Substitutions in a minibinder against release factor glutamine methyltransferase

Target, release factor glutamine methyltransferase from Pseudomonadota: MERLDRLMAEARAKLRAAGGETPDLDARLLIEWATGATRLDLVSQPEKLIGSAEAEKLRAALERRAGGEPVHRIMGQREFYGLPFRLSAQTLEPRPDTEALVELVIPVLEQLIARHGTAEVLDMGTGTGAIIISLLHRFEHMHGIGVDVAEGALATARINAIDNGVGERFAGLKSDWFSNVSGKFHLIVSNPPYIPHAEIAGLSREVREHDPLAALDGGPDGLDFYKALAQGVGAYLYKDGMVAVEIGAGQFQDVEALFKSTGFSLAGEANDLGGHRRAMLFGQISNTQF

Starting minibinder, 90 residues: SKVKKLPKASRKILRKVIKNAFGPSQKKEQKKLRKFLKKAEKNKADKKDFKEAFKIIYEQREKLKAEGKYGQAMKDLDAVLTAIEEALAQ

Predicted complex (target, then binder):
């Protein structure tokens, strides 16, 4: 049996010595995961006794983190928009920046559900399901389809939907883009691969080595998937339906131009917490333009 | 050993949290946090003051999570929790 405060001090010291960007946060996440101790326990119950099995689990995780493995991959899960999501080898680790896309579409979904009593939503490249499941959790009158090419990603998304209490309103669909998609949607969302191919080698080692390449590579200019989305989404939208996408650095004008060229206009945008343009919302151009 | 100052940026976020992350029935919690903020601004908050503030903010974060209220208020609560942990750890 070991004291919680001494395990926490050990964890912080280990990860500080390893030189990571956020050693104290990583230590807290790993100790919570390994021991079941809460963030409040760490502050209010420093003498709490931890069993040897939990202490051994923590120490093994500290070695992996010190060796460079991302903390959330070690834990096998990540919190996104306040909800837990399991990760797998075929899924992109959800990033906090992507929450900007969720925030951007919430008012749209409120209006669509108020108007229609329900909303049908498609998430193109769903991965862990982080975007679509977060929306389903918030909106009980929403139904969602998560699309991915990777069956391992869809298996992960289905488990995440069940774990978050939305399994009855979520369906995973294996599809290469729209190839197996049928029907129409009030909202299509996507966080597509958008990193220019030549820039992938310059990403952090944690991203390069642990996120699937297919989830990162957006082609030579990073725009291949935006081109495909802009050409394809119109056939799958109701007349008042909208499309929202995450974007990378410097892509705002190019993505806006792509969607404008296929009959859409910018209806909204959002920055991430760092102040960078991160998400764009597009509506279909009406016949009554000025 | 020593209790570190709560940074100015964190005190600004705490002020926002007191106004925006608590409902009308939670005036007692808001009052306790305002008292803590005053002590922190004067660099007179002790370790017990920090722990008490942490508990109030943590419990509110957990309440919002249980109610499905994810968003900026949740992020602001998390930022203050982190700042208090850093002050207590040093």

No experiments informed this work: all structures and effects on binding were predicted by computation.

The site had two main parts. On one target helix, L40 and V43 formed a hydrophobic patch that met K51, F54, K55 and Y58 of binder helix 3. Beside it, target R39 lay against binder F54, Y58 and L81, made salt bridges with D78 and E85, and hydrogen-bonded to T82, the last four all on binder helix 4. In the other part, binder R61 and K65 paired with E79 on a target strand, binder Y70 rested on target loop residues Y81 and G82, and binder K75 paired with target E99 while contacting L273.

Each variant was compared with the parent sequence, meaning the best design up to that point. All substitutions were in the binder.

1. Y70G/A89L was predicted to boost binding. Without its ring, loop position 70 only grazed target Y81, G82 and E103, while L89, in another loop, came just within reach of target R12. Binder M74 gained contact with target G82, and binder R61 no longer sat near the like charge of target R39. A small, flexible glycine may have let the binder settle more comfortably, but neither substitution was tested alone. Both were carried into the new parent sequence.

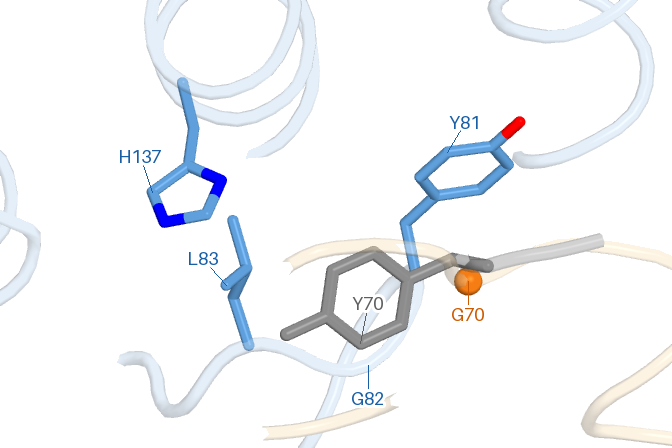
Y70G near target Y81, G82, L83 and H137, with the old side chain in gray, the new residue in orange and target residues in blue. Each close-up shows one of several predicted models, with close polar atoms joined by dashes; a bond that most other predictions lack is treated as absent in the text.

2. L81W/E85S was far less likely to bind, by the model, and was dropped. Binder L81 and E85 had both flanked target R39, with E85 supplying a complementary charge. The variant could not be placed reliably on the target, so its contacts were unknown. Loss of the salt bridge and crowding by the large indole were both plausible causes.

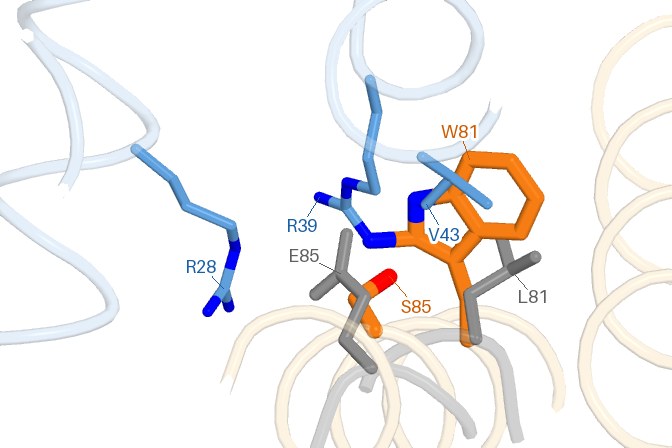
L81W/E85S with target R28, R39 and V43.

3. With F54L/L89F, computed binding went down. The smaller L54 kept target L40 and V43 but no longer reached R39. F89 traded a faint contact with target R12 for packing against L42 and V43. Binder L88 also met target V43 and binder K65 met target G82, but binder R61 moved close to the positive target R39. The added contacts apparently did not offset the poorer surroundings of that arginine, and the parent sequence was kept.

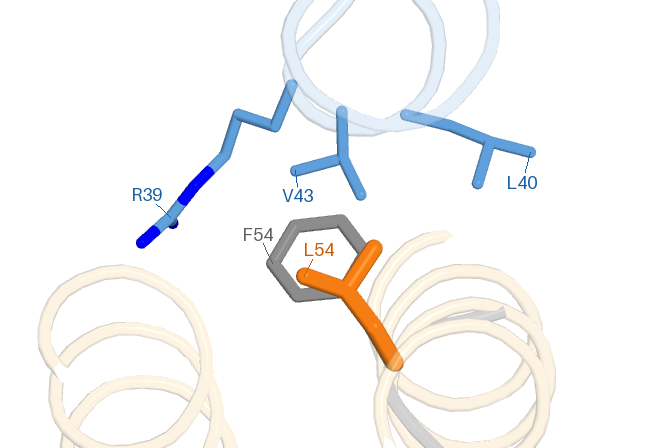
F54L beside target R39, L40 and V43.

4. K55R/Y58R was computed to be strongly unfavorable and was set aside. In the parent sequence, binder K55 leaned on target L40, and Y58 covered both R39 and L40. No dependable binding geometry emerged for the variant. K55R preserved charge, whereas Y58R replaced an aromatic ring with a cation next to target R39, making it the likelier, though unproven, cause.

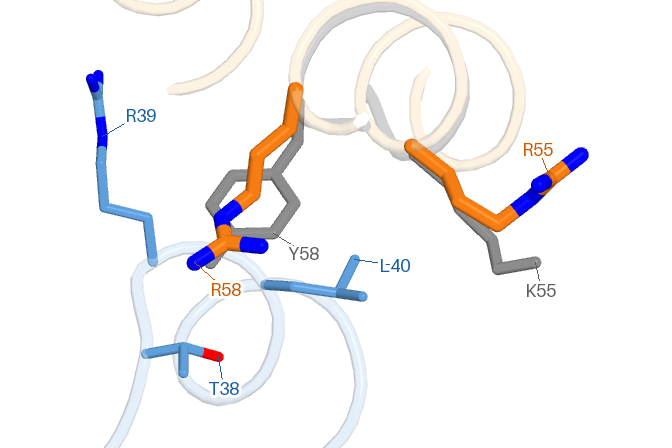
K55R/Y58R with target T38, R39 and L40.

5. M74Y/E85D was predicted to diminish binding. On helix 4, Y74 kept the contact with target G82 and added packing and a hydrogen bond to target E79, but binder R61 lost its salt bridge to E79 and approached target R39. The shorter D85 still paired with R39 but no longer lay against it. Either competition for E79 or looser packing at R39 could have explained the decline. Neither substitution was retained.

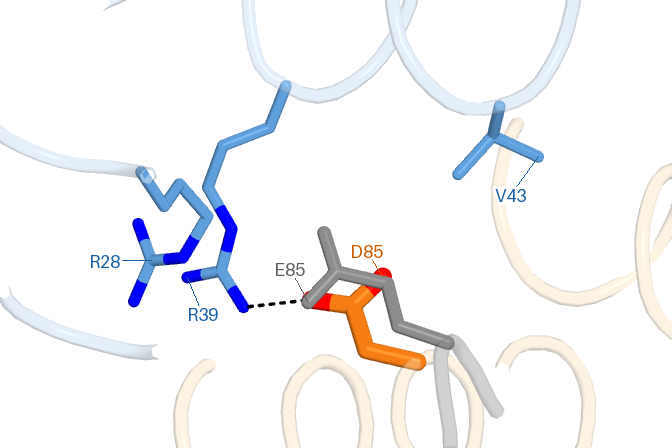
E85D near target R28, R39 and V43.

6. K51H/F54N made the design less likely to bind, by the model. H51 touched target V43 as the lysine had, but N54 only brushed L40 and V43 and lost R39. Binder E85, L88 and L89 all gained contact with target V43. A small polar amide was probably a poor replacement for a phenyl ring on this hydrophobic patch, and the parent sequence stood.

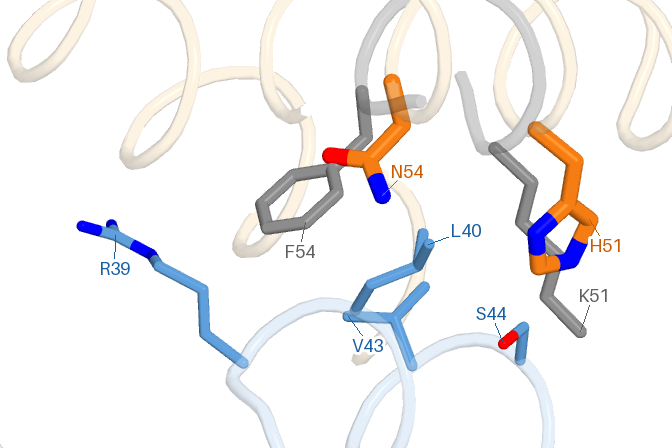
K51H/F54N with target R39, L40, V43 and S44.

7. Computed binding fell sharply with E67T/E85W, which was discarded. On helix 3, T67 gave up only a marginal contact with target H137. W85 spread across target R28, R39, L42 and V43 but could not form the salt bridge to R39. Although binder L88 gained target V43, three binder-to-target contacts disappeared: M74 with G82, K75 with E99, and T82 with R39. Broad aromatic contact seemed unable to replace the charge pair and may have shifted the whole interface.

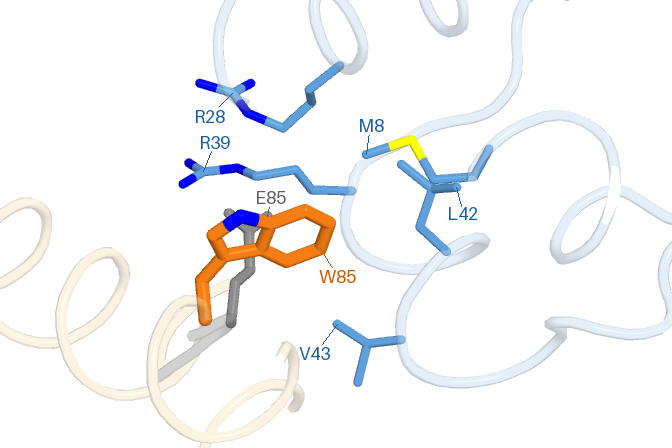
E85W among target M8, R28, R39, L42 and V43.

8. E85F/L88F was computed to be highly unfavorable. F85 contacted target R28, R39, L42 and V43, and F88 firmed up a previously faint contact with V43. However, target R39 lost its salt bridge to position 85, its hydrogen bond with binder T82 and its contact with binder Y58, while binder R61 drew near. Binder M74 also left target G82. This again suggested that R39 needed polar partners more than extra hydrophobic cover. The parent sequence was unchanged.

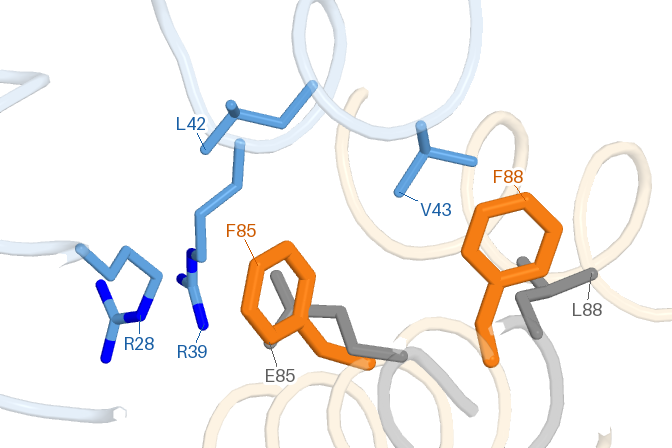
E85F/L88F with target R28, R39, L42 and V43.

9. K65E/T82I was predicted to diminish binding greatly and was not kept. Binder K65 had formed a salt bridge with target E79, and binder T82 a hydrogen bond with target R39. Glutamate would be expected to repel E79, and isoleucine has no hydroxyl to offer R39. The model found no trustworthy arrangement of the complex, and the two effects could not be separated.

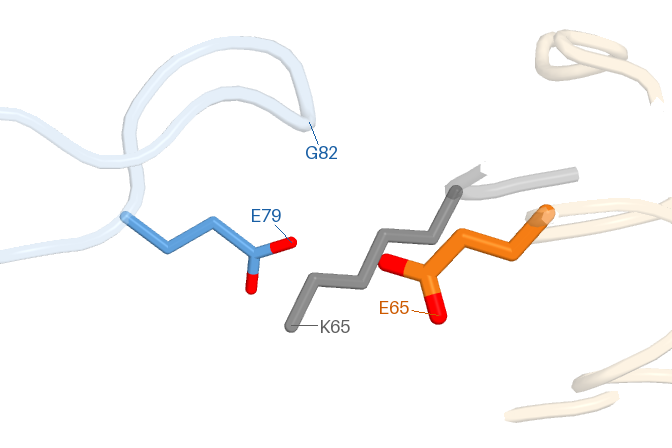
K65E near target E79 and G82.

10. By the model, F54D/Q72E was much less likely to bind. Binder F54 had covered target R39, L40 and V43, while Q72 on helix 4 had lightly touched target E103 and L273. The variant's position on the target was too uncertain to assign contacts. Burying aspartate against a hydrophobic patch was probably costly even with R39 nearby, and E72 may have repelled E103. The parent sequence remained.

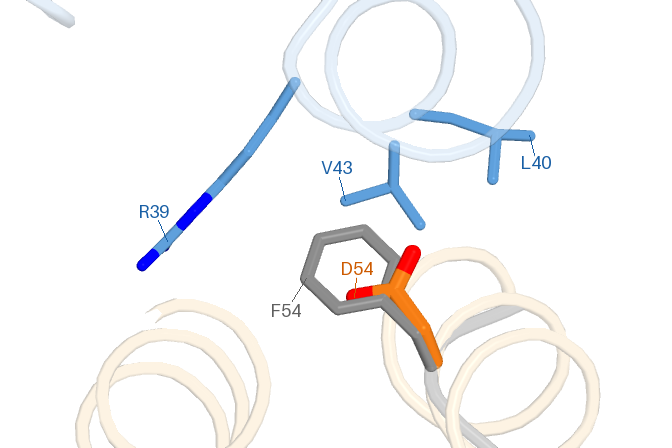
F54D with target R39, L40 and V43, shown with the variant superimposed on the pose of the parent sequence.

11. For K65D/E85I, computed binding went down steeply. D65 lost the salt bridge to target E79 and found no stable partner, while I85 lay against target R28 and R39 without balancing either charge. Binder K55 left target L40, binder T82 lost its hydrogen bond, and binder R61 approached target R39. New contacts from binder L88 to target V43 and, through a backbone hydrogen bond, from L89 to target R12 appeared too little to repay the lost salt bridges. The variant was dropped.

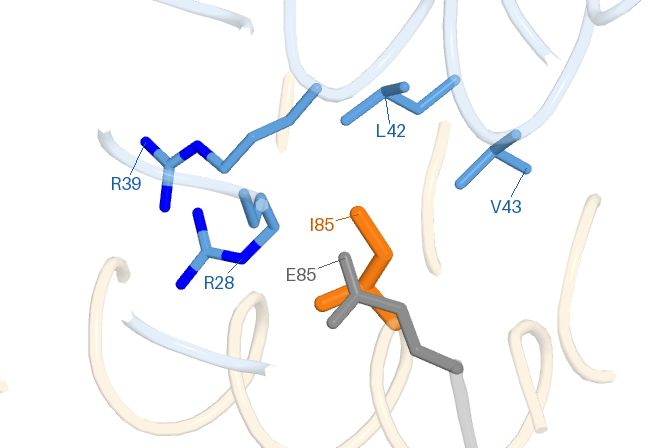
E85I beside target R28, R39, L42 and V43.

12. G70E/L81M was computed to be unfavorable and was not adopted. E70 made fuller contact with target Y81 than glycine had, and M81 sat against target R39 much as leucine did. Binder R61 lost its salt bridge to target E79, and binder M74 lost target G82. That M74 contact had also been absent with Y70, hinting that a sizable side chain at position 70 held the binder off this target loop.

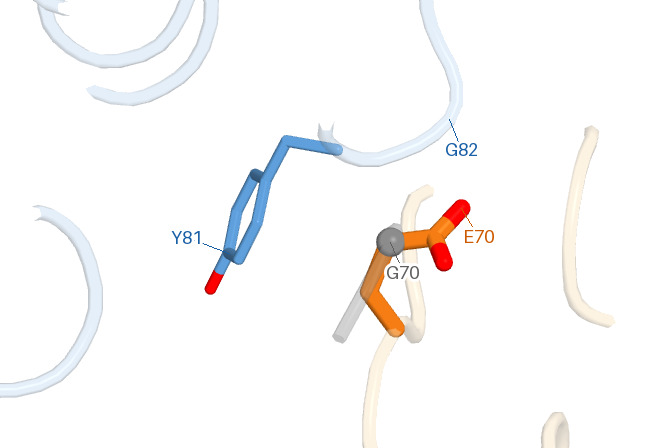
G70E next to target Y81 and G82.

13. With K75R/L81M, computed binding went up, and this variant became the parent sequence. R75 kept the salt bridge to target E99 and the contact with L273, and added a salt bridge to E103. Binder Q72 gained a backbone hydrogen bond with target E103, while M81 stayed against target R39. The broad guanidinium group of arginine plausibly suited two glutamates a helical turn apart. The contacts pointed toward K75R, but L81M was never tested alone and may have contributed.

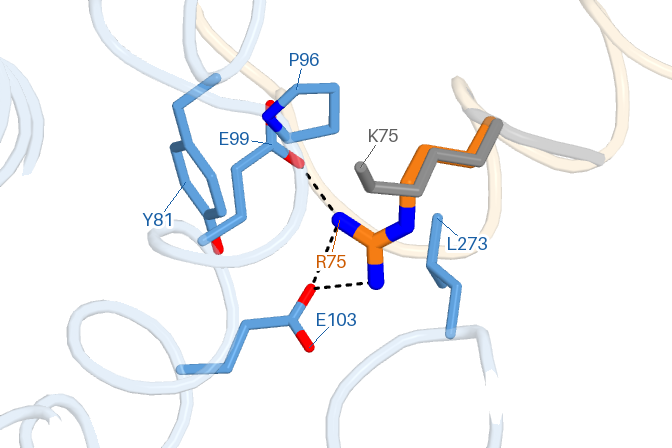
K75R among target Y81, P96, E99, E103 and L273.

14. M81I/E85V was predicted to diminish binding severely. I81 still contacted target R39, but V85 lost it and only skimmed target R28 and V43. Binder T82 switched its hydrogen bond from target R39 to R28, and binder K55 left target L40. Like charges also came together, binder R61 near target R39 and binder E86 near target D24. Losing the acid probably unsettled the R39 site, and two added β-branched residues may have strained helix 4. The variant was set aside.

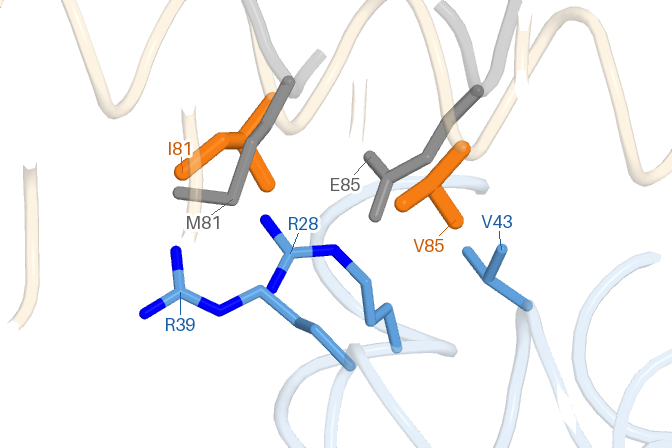
M81I/E85V with target R28, R39 and V43.

The best design overall was variant 13, which carried Y70G/K75R/L81M/A89L and was, by the model, far more likely to bind than the starting minibinder.

Final sequence: SKVKKLPKASRKILRKVIKNAFGPSQKKEQKKLRKFLKKAEKNKADKKDFKEAFKIIYEQREKLKAEGKGGQAMRDLDAVMTAIEEALLQ

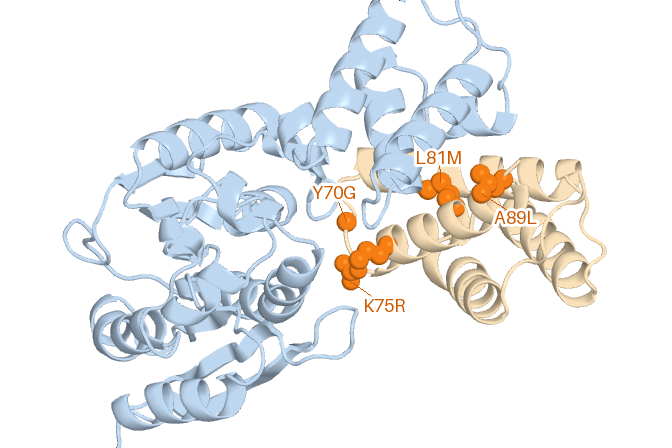
The whole final complex, with the target in pale blue, the binder in pale orange and the side chains that differ from the start as orange spheres.

The predictions favored a binder that surrounded target R39 with both polar partners and packing: acids at binder positions 78 and 85, a hydroxyl at 82, and F54, Y58 and M81 alongside. Every variant that removed the acid at 85 suffered a large predicted loss, and the one with aspartate a smaller loss, although each carried a second substitution. Over target L40 and V43, the model preferred an aromatic ring at binder position 54, with K55 and Y58 also covering L40.

Across the acidic part of the site, the predictions favored positive side chains: binder R61 and K65 for target E79, and arginine at 75 to span target E99 and E103. Glycine at binder position 70 and methionine at 74 appeared to suit the target loop around G82, and binder L89 rested against target R12 in the final complex. The changes to avoid, by the model, were acids at binder positions 54, 65 or 70, added positive charge near target R39, and hydrophobic contact gained at the cost of that arginine's salt bridges and hydrogen bond.